A nanobody interface with an HPF/RaiA family protein

An aspartate lodged between an asparagine and a proline marks the loop on one side of this site, while a strand and a helix form the other. The target is an HPF/RaiA family ribosome-associated protein from Flavobacteriaceae, and the binder is a nanobody of 119 residues.

Target sequence: MNVRIEYIQMPVSESMNTKVRRKLDKLVKKFDSIVKAEVTFKQDNDPAGQGKSCAIEVHAPGARLYVRSYSDNFEKSLNESTRDLKRKLRKRKTAMQRHRGVTP

Starting binder: QLQLVESGGGLVQPGGSLRLSCEASGFTFSYQRMYWYRQAPGKQRELVAFISNSGNTKYADSVKGRFTISRDNAKNTVYLQMNSLRPEDTAIYYCAKANEYGGRRTLYWGKGTPVTVSS

Folding the sequences together gives this model.
Amino acid sequence: MNVRIEYIQMPVSESMNTKVRRKLDKLVKKFDSIVKAEVTFKQDNDPAGQGKSCAIEVHAPGARLYVRSYSDNFEKSLNESTRDLKRKLRKRKTAMQRHRGVTP
Amino acid sequence: QLQLVESGGGLVQPGGSLRLSCEASGFTFSYQRMYWYRQAPGKQRELVAFISNSGNTKYADSVKGRFTISRDNAKNTVYLQMNSLRPEDTAIYYCAKANEYGGRRTLYWGKGTPVTVSS
Repeated sequence: MNVRIEYIQMPVSESMNTKVRRKLDKLVKKFDSIVKAEVTFKQDNDPAGQGKSCAIEVHAPGARLYVRSYSDNFEKSLNESTRDLKRKLRKRKTAMQRHRGVTP
Repeated sequence: QLQLVESGGGLVQPGGSLRLSCEASGFTFSYQRMYWYRQAPGKQRELVAFISNSGNTKYADSVKGRFTISRDNAKNTVYLQMNSLRPEDTAIYYCAKANEYGGRRTLYWGKGTPVTVSS
């Protein structure tokens, strides 16, 4: 799987890169159709101090899935984005299985 | 048209509970960070609670353990469950959303729902 990690106007963190690759490796073991993932870390000036974001875009055959989470900690945002992405991948897999038998 | 419509405010005795609702329209609710703020008479508007699009939450210290923010993306609604209410919780409560690029430039505000906690 091709993984790209981007840090918007902030320094690269190799320890965070390691955490990202580990979490995505676990996802690929469960959803082997994933061909590419793009992870973006960004901080905005959120008025609640919850502007540390992690966005993940995943490319699979016939689908692109996108999630983004905000918190006060980048690792927390990564964790939440991977959980949300897993939920979306599960829903897509179930929906595809349910609709396979409905062909004109 | 973008709208935030708060409801559920009212008069309640100390120790009581209220549940505020904010129904949203005119934008993709499931992508947005949502907030509850309050403003007591003569005071600045202050953050009460935050919920991210993915369900991460944050609370002001003064309400932590008593208030719970939640969201229902199917109903385009954010909630504030307020328990163990105190007279100092008396305020107008506002629902808000951040702009797509963050909330520092603008927040879009609802019209507010008044909450009075008194004997």

All structures and binding outcomes described here come from computation rather than measurement. Numbering is sequential along each chain and follows no antibody scheme. Every edit is to the binder, and each mutant is compared with the incumbent, the best design so far, whose place it takes only by ranking higher.

The model suggests that R33Y, in CDR1, leaves affinity lower than in the starting design. The binder's Arg33 forms salt bridges with target Asp44 and Asp46 and rests against target Tyr70. Tyrosine cannot supply that positive charge, which may be why the mutant has no reliable placement.

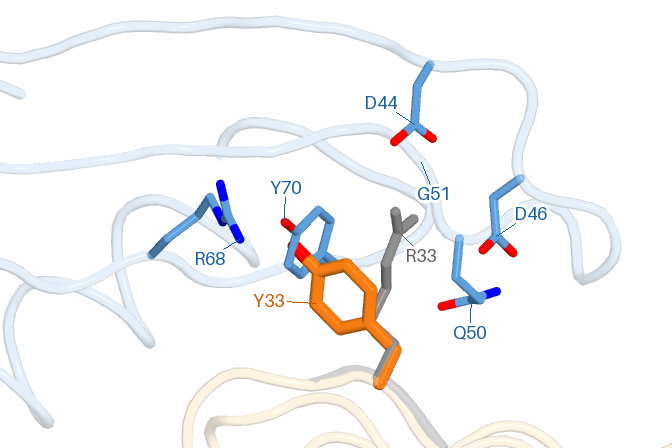
R33Y overlaid on the incumbent's pose near target Asp44, Asp46 and Tyr70, with the old side chain gray, the new one orange and target residues blue. Each close-up shows one of several predicted models, with close polar atoms joined by dashes; the discussion ignores those that don't recur across predictions.

Benchmarked against the incumbent, the mutant carrying R33N and G102Y ranks lower for predicted binding. Asparagine is shorter than arginine and neutral, so it probably serves the target's aspartates poorly. Binder Gly102, in CDR3, has no stable contact to lose, but with the new pose uncertain, its replacement could also matter.

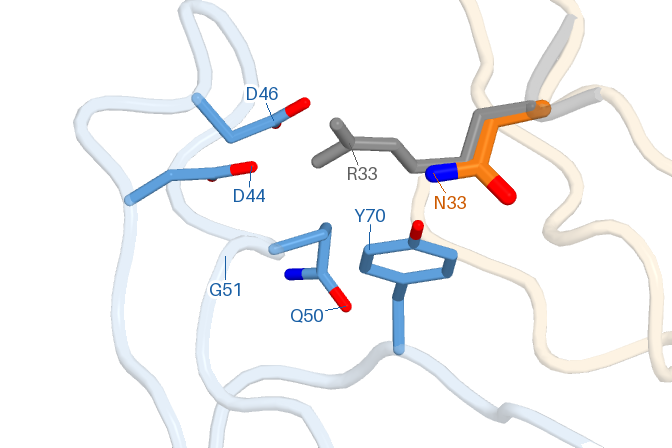
R33N overlaid on the incumbent's pose beside target Asp44, Asp46 and Tyr70.

S52L with R104N is predicted to weaken binding. Binder Ser52, in CDR2, only grazes target Tyr70, as binder Arg104, in CDR3, does target Asn45. These marginal contacts do not explain the decline, and the mutant cannot be placed with confidence.

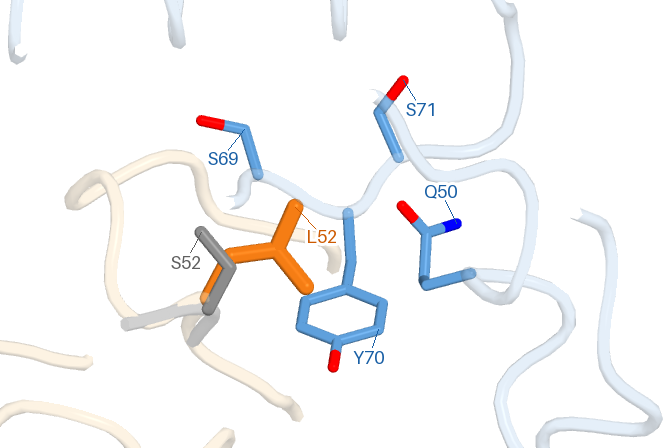
S52L superimposed on the earlier pose near target Ser69, Tyr70 and Ser71.

For R33T, the computed binding outlook is negative. No dependable complex emerges, but a small, branched, uncharged side chain seems unlikely to span target Asp44, Asp46 and Tyr70 as the arginine does.

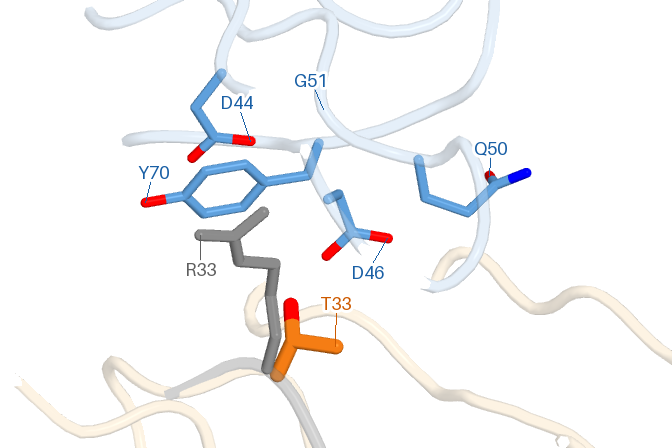
R33T superimposed on the earlier pose near target Asp44, Asp46 and Tyr70.

Within the binder's CDR2, F50Y and S52N together decrease predicted affinity. Binder Phe50 lies against target Ala48 and Gln50, where an added hydroxyl might be hard to accommodate. The mutant's geometry is unresolved, however, and the larger residue at binder position 52 may share the cost.

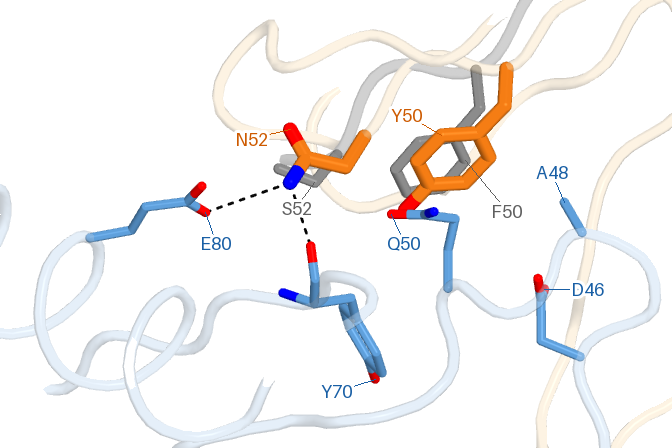
F50Y and S52N with target Ala48, Gln50 and Tyr70.

Modelling suggests that Y35N with G102R leaves affinity lower than before. Binder Tyr35, in CDR1, hydrogen-bonds to target Asp46 and sits against both it and target Ala48. Asparagine remains polar but lacks the ring's reach and surface, a plausible loss, although the pose is uncertain and neither edit is isolated.

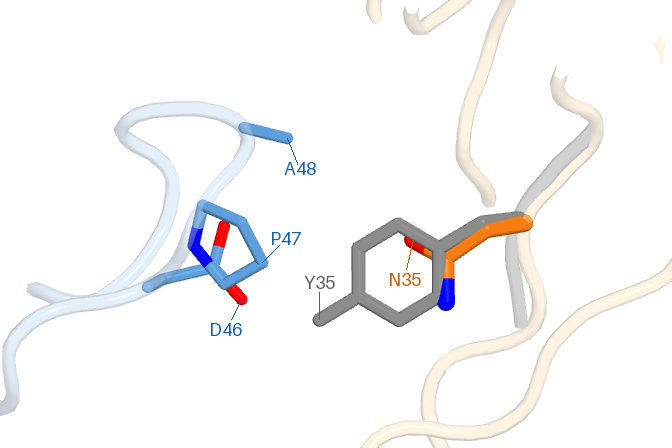
Y35N overlaid on the incumbent's pose beside target Asp46, Pro47 and Ala48.

Set against the incumbent, R105L ranks far higher for predicted binding. In the binder's CDR3, Arg105 has no persistent partner, whereas Leu105 settles against target Asp44. Nonpolar packing at the edge of the loop appears to be worth more than an unpaired charge, even though binder Tyr35 loses touch with target Ala48. R105L is carried forward.

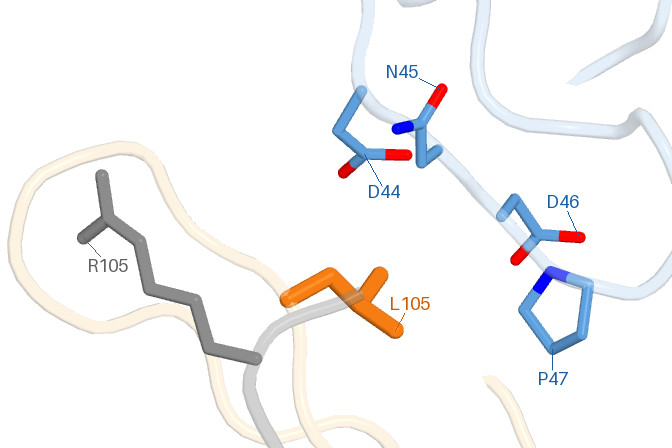
R105L beside target Asp44, Asn45 and Asp46, with the old binder laid onto the new pose.

F50Y with S52D is expected to weaken binding greatly. The edits alter the ring that meets target Ala48 and Gln50 and put a carboxylate where serine brushes target Tyr70. Negative charge may be unwelcome at an already acidic site, but there is no trustworthy pose to confirm this.

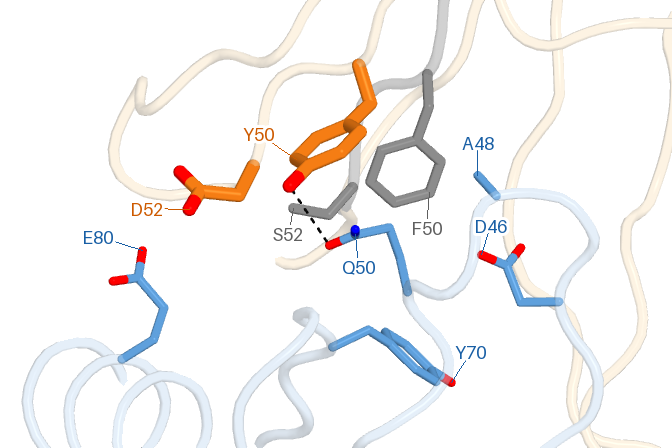
F50Y and S52D with target Asp46, Ala48, Gln50, Tyr70 and Glu80.

The predicted outlook for R33K is strongly negative. Lysine retains the salt bridges to target Asp44 and Asp46 and the contact with target Tyr70, although binder Asn53 no longer leans on that tyrosine. So small a difference hardly explains the drop. It suggests that arginine's flat, branched guanidinium group matters beyond its charge.

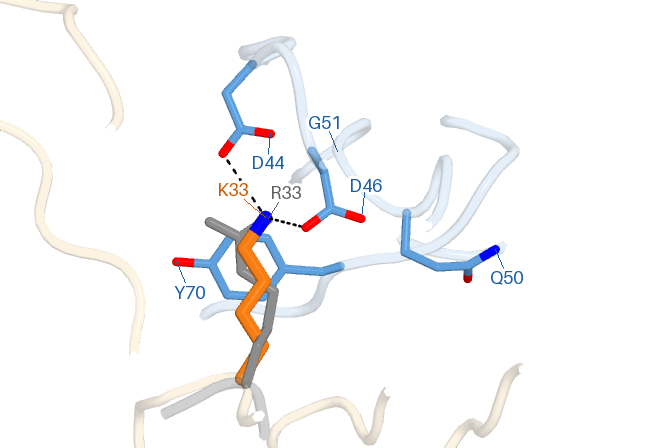
R33K with target Asp44, Asp46 and Tyr70.

Within the binder, Y31E and N56R together increase predicted affinity. Binder position 31, in CDR1, makes no lasting contact before or after. In CDR2, the incumbent's Asn56 hydrogen-bonds to target Gln50 and Lys76, whereas arginine engages the target through the Tyr70 backbone, packing on Ser71 and a salt bridge to Glu80. That pairing plausibly outweighs repulsion from target Lys76 nearby, though the edits' shares are unknown. Both are carried forward.

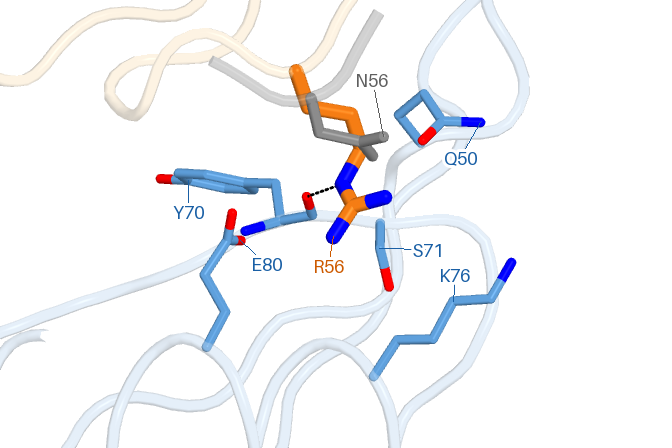
N56R with target Tyr70, Ser71, Lys76 and Glu80.

According to the model, Y35N with L105K leaves affinity far lower. This mutant gives up the tyrosine that now covers target Asp46 and Pro47, together with the leucine against target Asp44. Lysine might seem suited to an aspartate, but no convincing complex results, and either edit could be responsible.

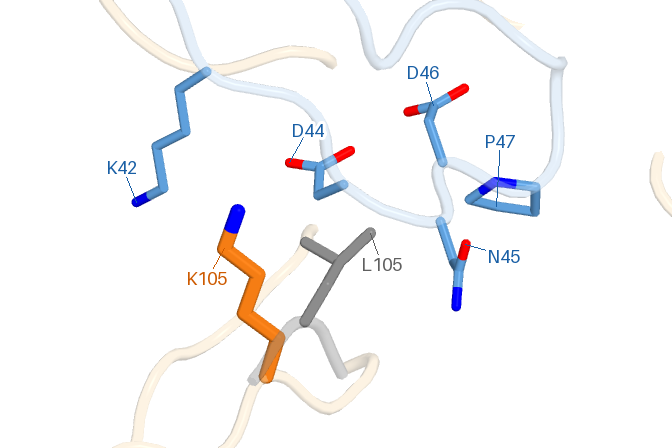
L105K overlaid on the incumbent's pose near target Lys42, Asp44 and Asp46.

Compared with the incumbent, F50Q ranks far lower for predicted binding. A flexible amide replaces the ring lying on target Ala48 and Gln50, and the binder's placement becomes uncertain. As a lone edit, it points to a need for broad nonpolar surface here.

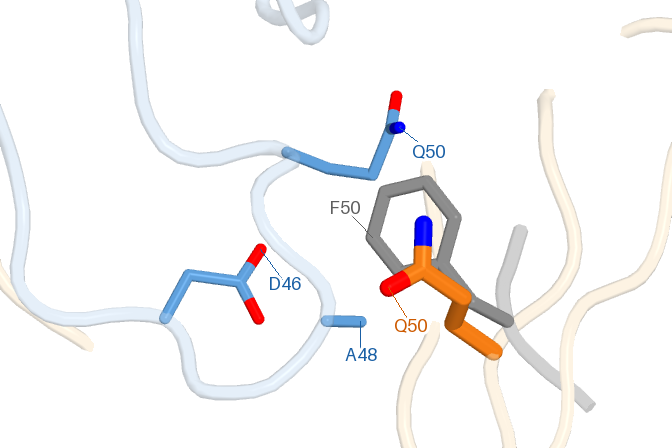
F50Q with target Asp46, Ala48 and Gln50.

R33W with S54K is predicted to weaken binding severely. Tryptophan offers bulk but no charge for target Asp44 and Asp46, while the CDR2 edit removes the serine hydroxyl that bonds to target Glu80. Without a credible pose, it is unknown whether lysine reaches that glutamate.

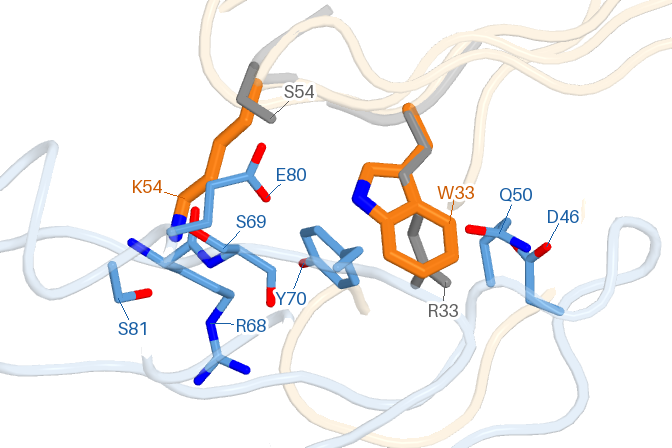
R33W and S54K superimposed on the earlier pose near target Asp46, Tyr70 and Glu80.

For R33Y with L107M, the computed outlook is sharply negative. Binder Leu107, in CDR3, only skims target Pro47, and the new contacts cannot be assigned. Losing the arginine's salt bridges is the likelier cause, since R33Y is also unfavorable alone in the starting design.

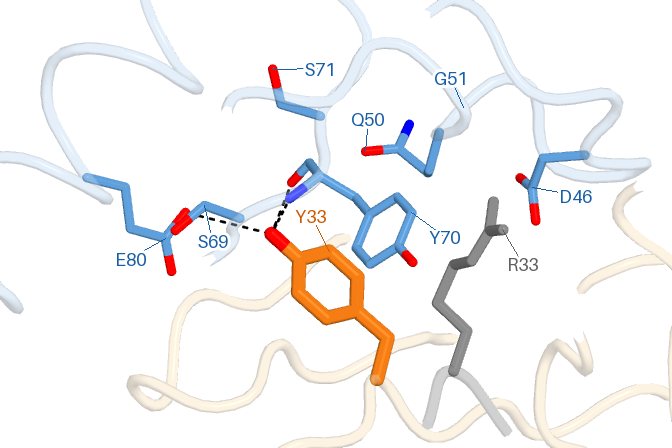
R33Y with target Asp46, Gln50 and Tyr70.

Within the binder, Y35G and K58R greatly decrease expected affinity. Glycine removes the entire side chain that meets target Asp46 and Pro47, while the CDR2 edit preserves the charge of a lysine resting on target Gln50. The former looks more disruptive, but the mutant has no settled pose and the effects are not separated.

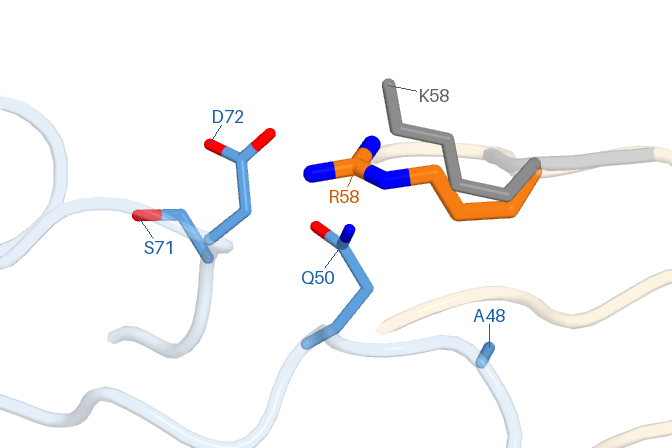
K58R overlaid on the incumbent's pose near target Gln50 and Asp72.

The model indicates that R56L leaves affinity lower than before. Leucine touches target Lys76 without charge repulsion, but forfeits the target's Glu80 salt bridge, Tyr70 backbone bond and Ser71 contact. Arginine's interactions therefore seem to repay the cost of a positive neighbor.

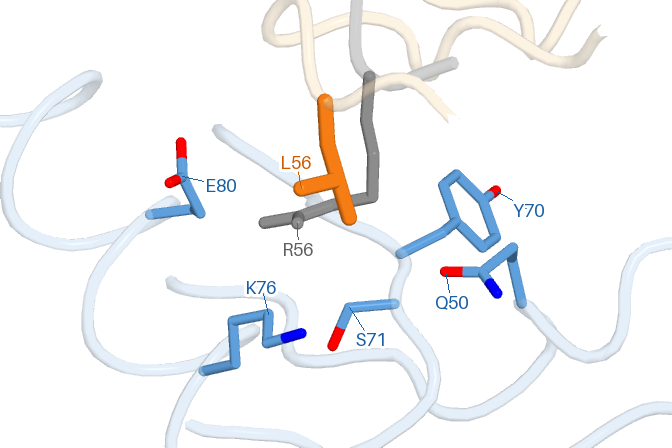
R56L with target Tyr70, Ser71, Lys76 and Glu80.

Benchmarked against the incumbent, S54L with N99Q ranks higher for predicted binding. Binder position 54 trades its hydrogen bond to target Glu80 for packing against target Ser69, on the strand, and Asp84, on the helix. Binder position 99, in CDR3, has no steady contact in either form. Leucine may fill the space between strand and helix, although an indirect contribution from glutamine remains possible. Both edits are carried forward.

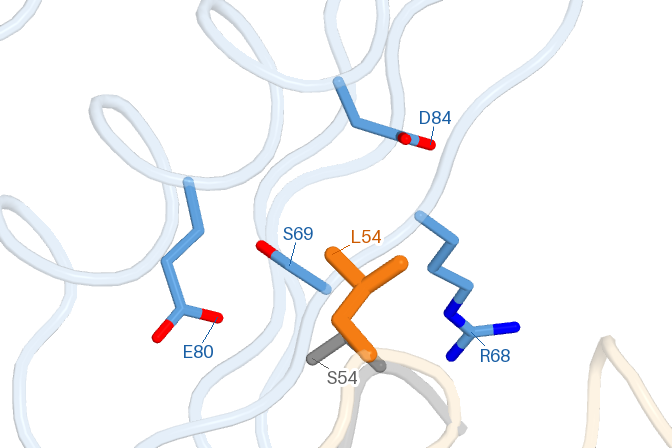
S54L with target Ser69, Glu80 and Asp84.

R33M with F50Y is expected to weaken binding substantially. Methionine keeps much of arginine's length but cannot pair with the target's aspartates, and tyrosine adds polarity to the ring facing target Ala48 and Gln50. Either could contribute, and the modelled complex is too uncertain to distinguish them.

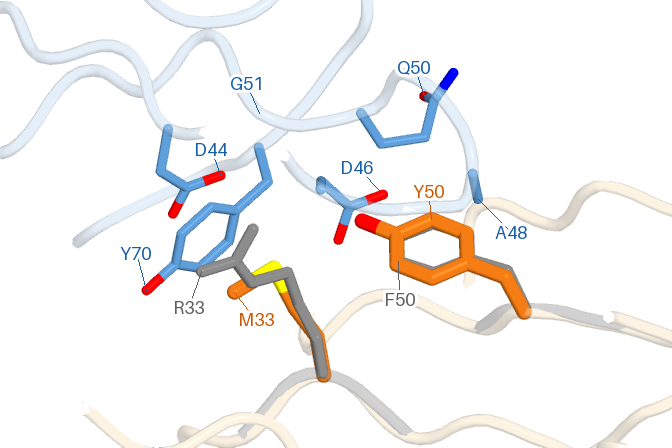
R33M and F50Y superimposed on the earlier pose near target Asp44, Asp46, Ala48 and Gln50.

The predicted binding outlook for R56H is negative. Histidine hydrogen-bonds to target Gln50 but loses the arginine's contact with target Ser71 and its salt bridge to target Glu80. Being shorter and mostly neutral, it probably shares leucine's inability to pair with that glutamate.

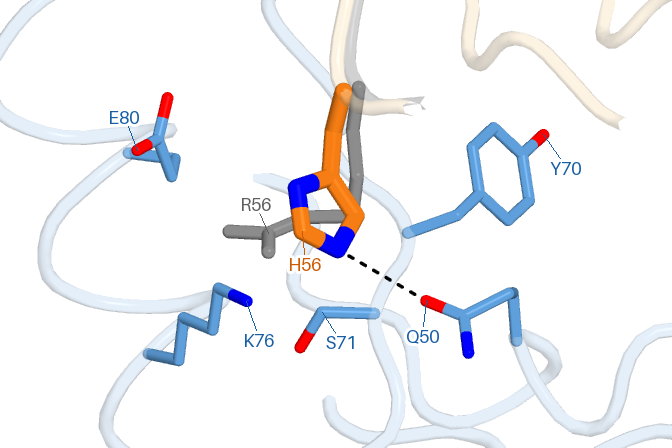
R56H with target Gln50, Ser71, Lys76 and Glu80.

The best design overall carries Y31E, S54L, N56R, N99Q and R105L. It ranks far above the start for predicted binding, and its interface is modelled with confidence.

Final binder: QLQLVESGGGLVQPGGSLRLSCEASGFTFSEQRMYWYRQAPGKQRELVAFISNLGRTKYADSVKGRFTISRDNAKNTVYLQMNSLRPEDTAIYYCAKAQEYGGRLTLYWGKGTPVTVSS

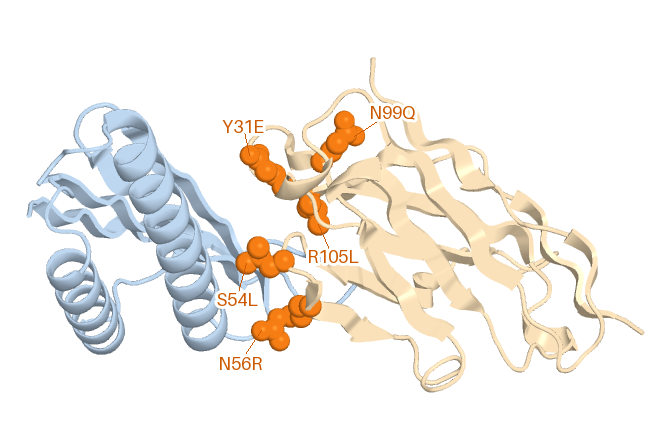
The whole final complex, with the target pale blue, the binder pale orange and side chains that differ from the start as orange spheres.

The predictions favor a binder that meets the target's acidic loop with arginine at position 33, pairing with target Asp44 and Asp46 while lying against Tyr70. Around it they favor binder Phe50 against target Ala48 and Gln50, and binder Leu105 against target Asp44. Binder Tyr35, on target Asp46 and Pro47, also appears worth keeping, although it is only ever replaced alongside another edit.

Toward the target's helix, the preference is for a long cationic side chain, arginine, at binder position 56 to reach target Glu80 and, less certainly, for leucine at binder position 54 against target Ser69 and Asp84. The predictions argue against replacing the binder's Arg33, even with lysine, against glutamine at position 50, and against leucine or histidine at position 56. Tyrosine at binder position 50 also warrants caution, since every paired mutant containing it ranks lower.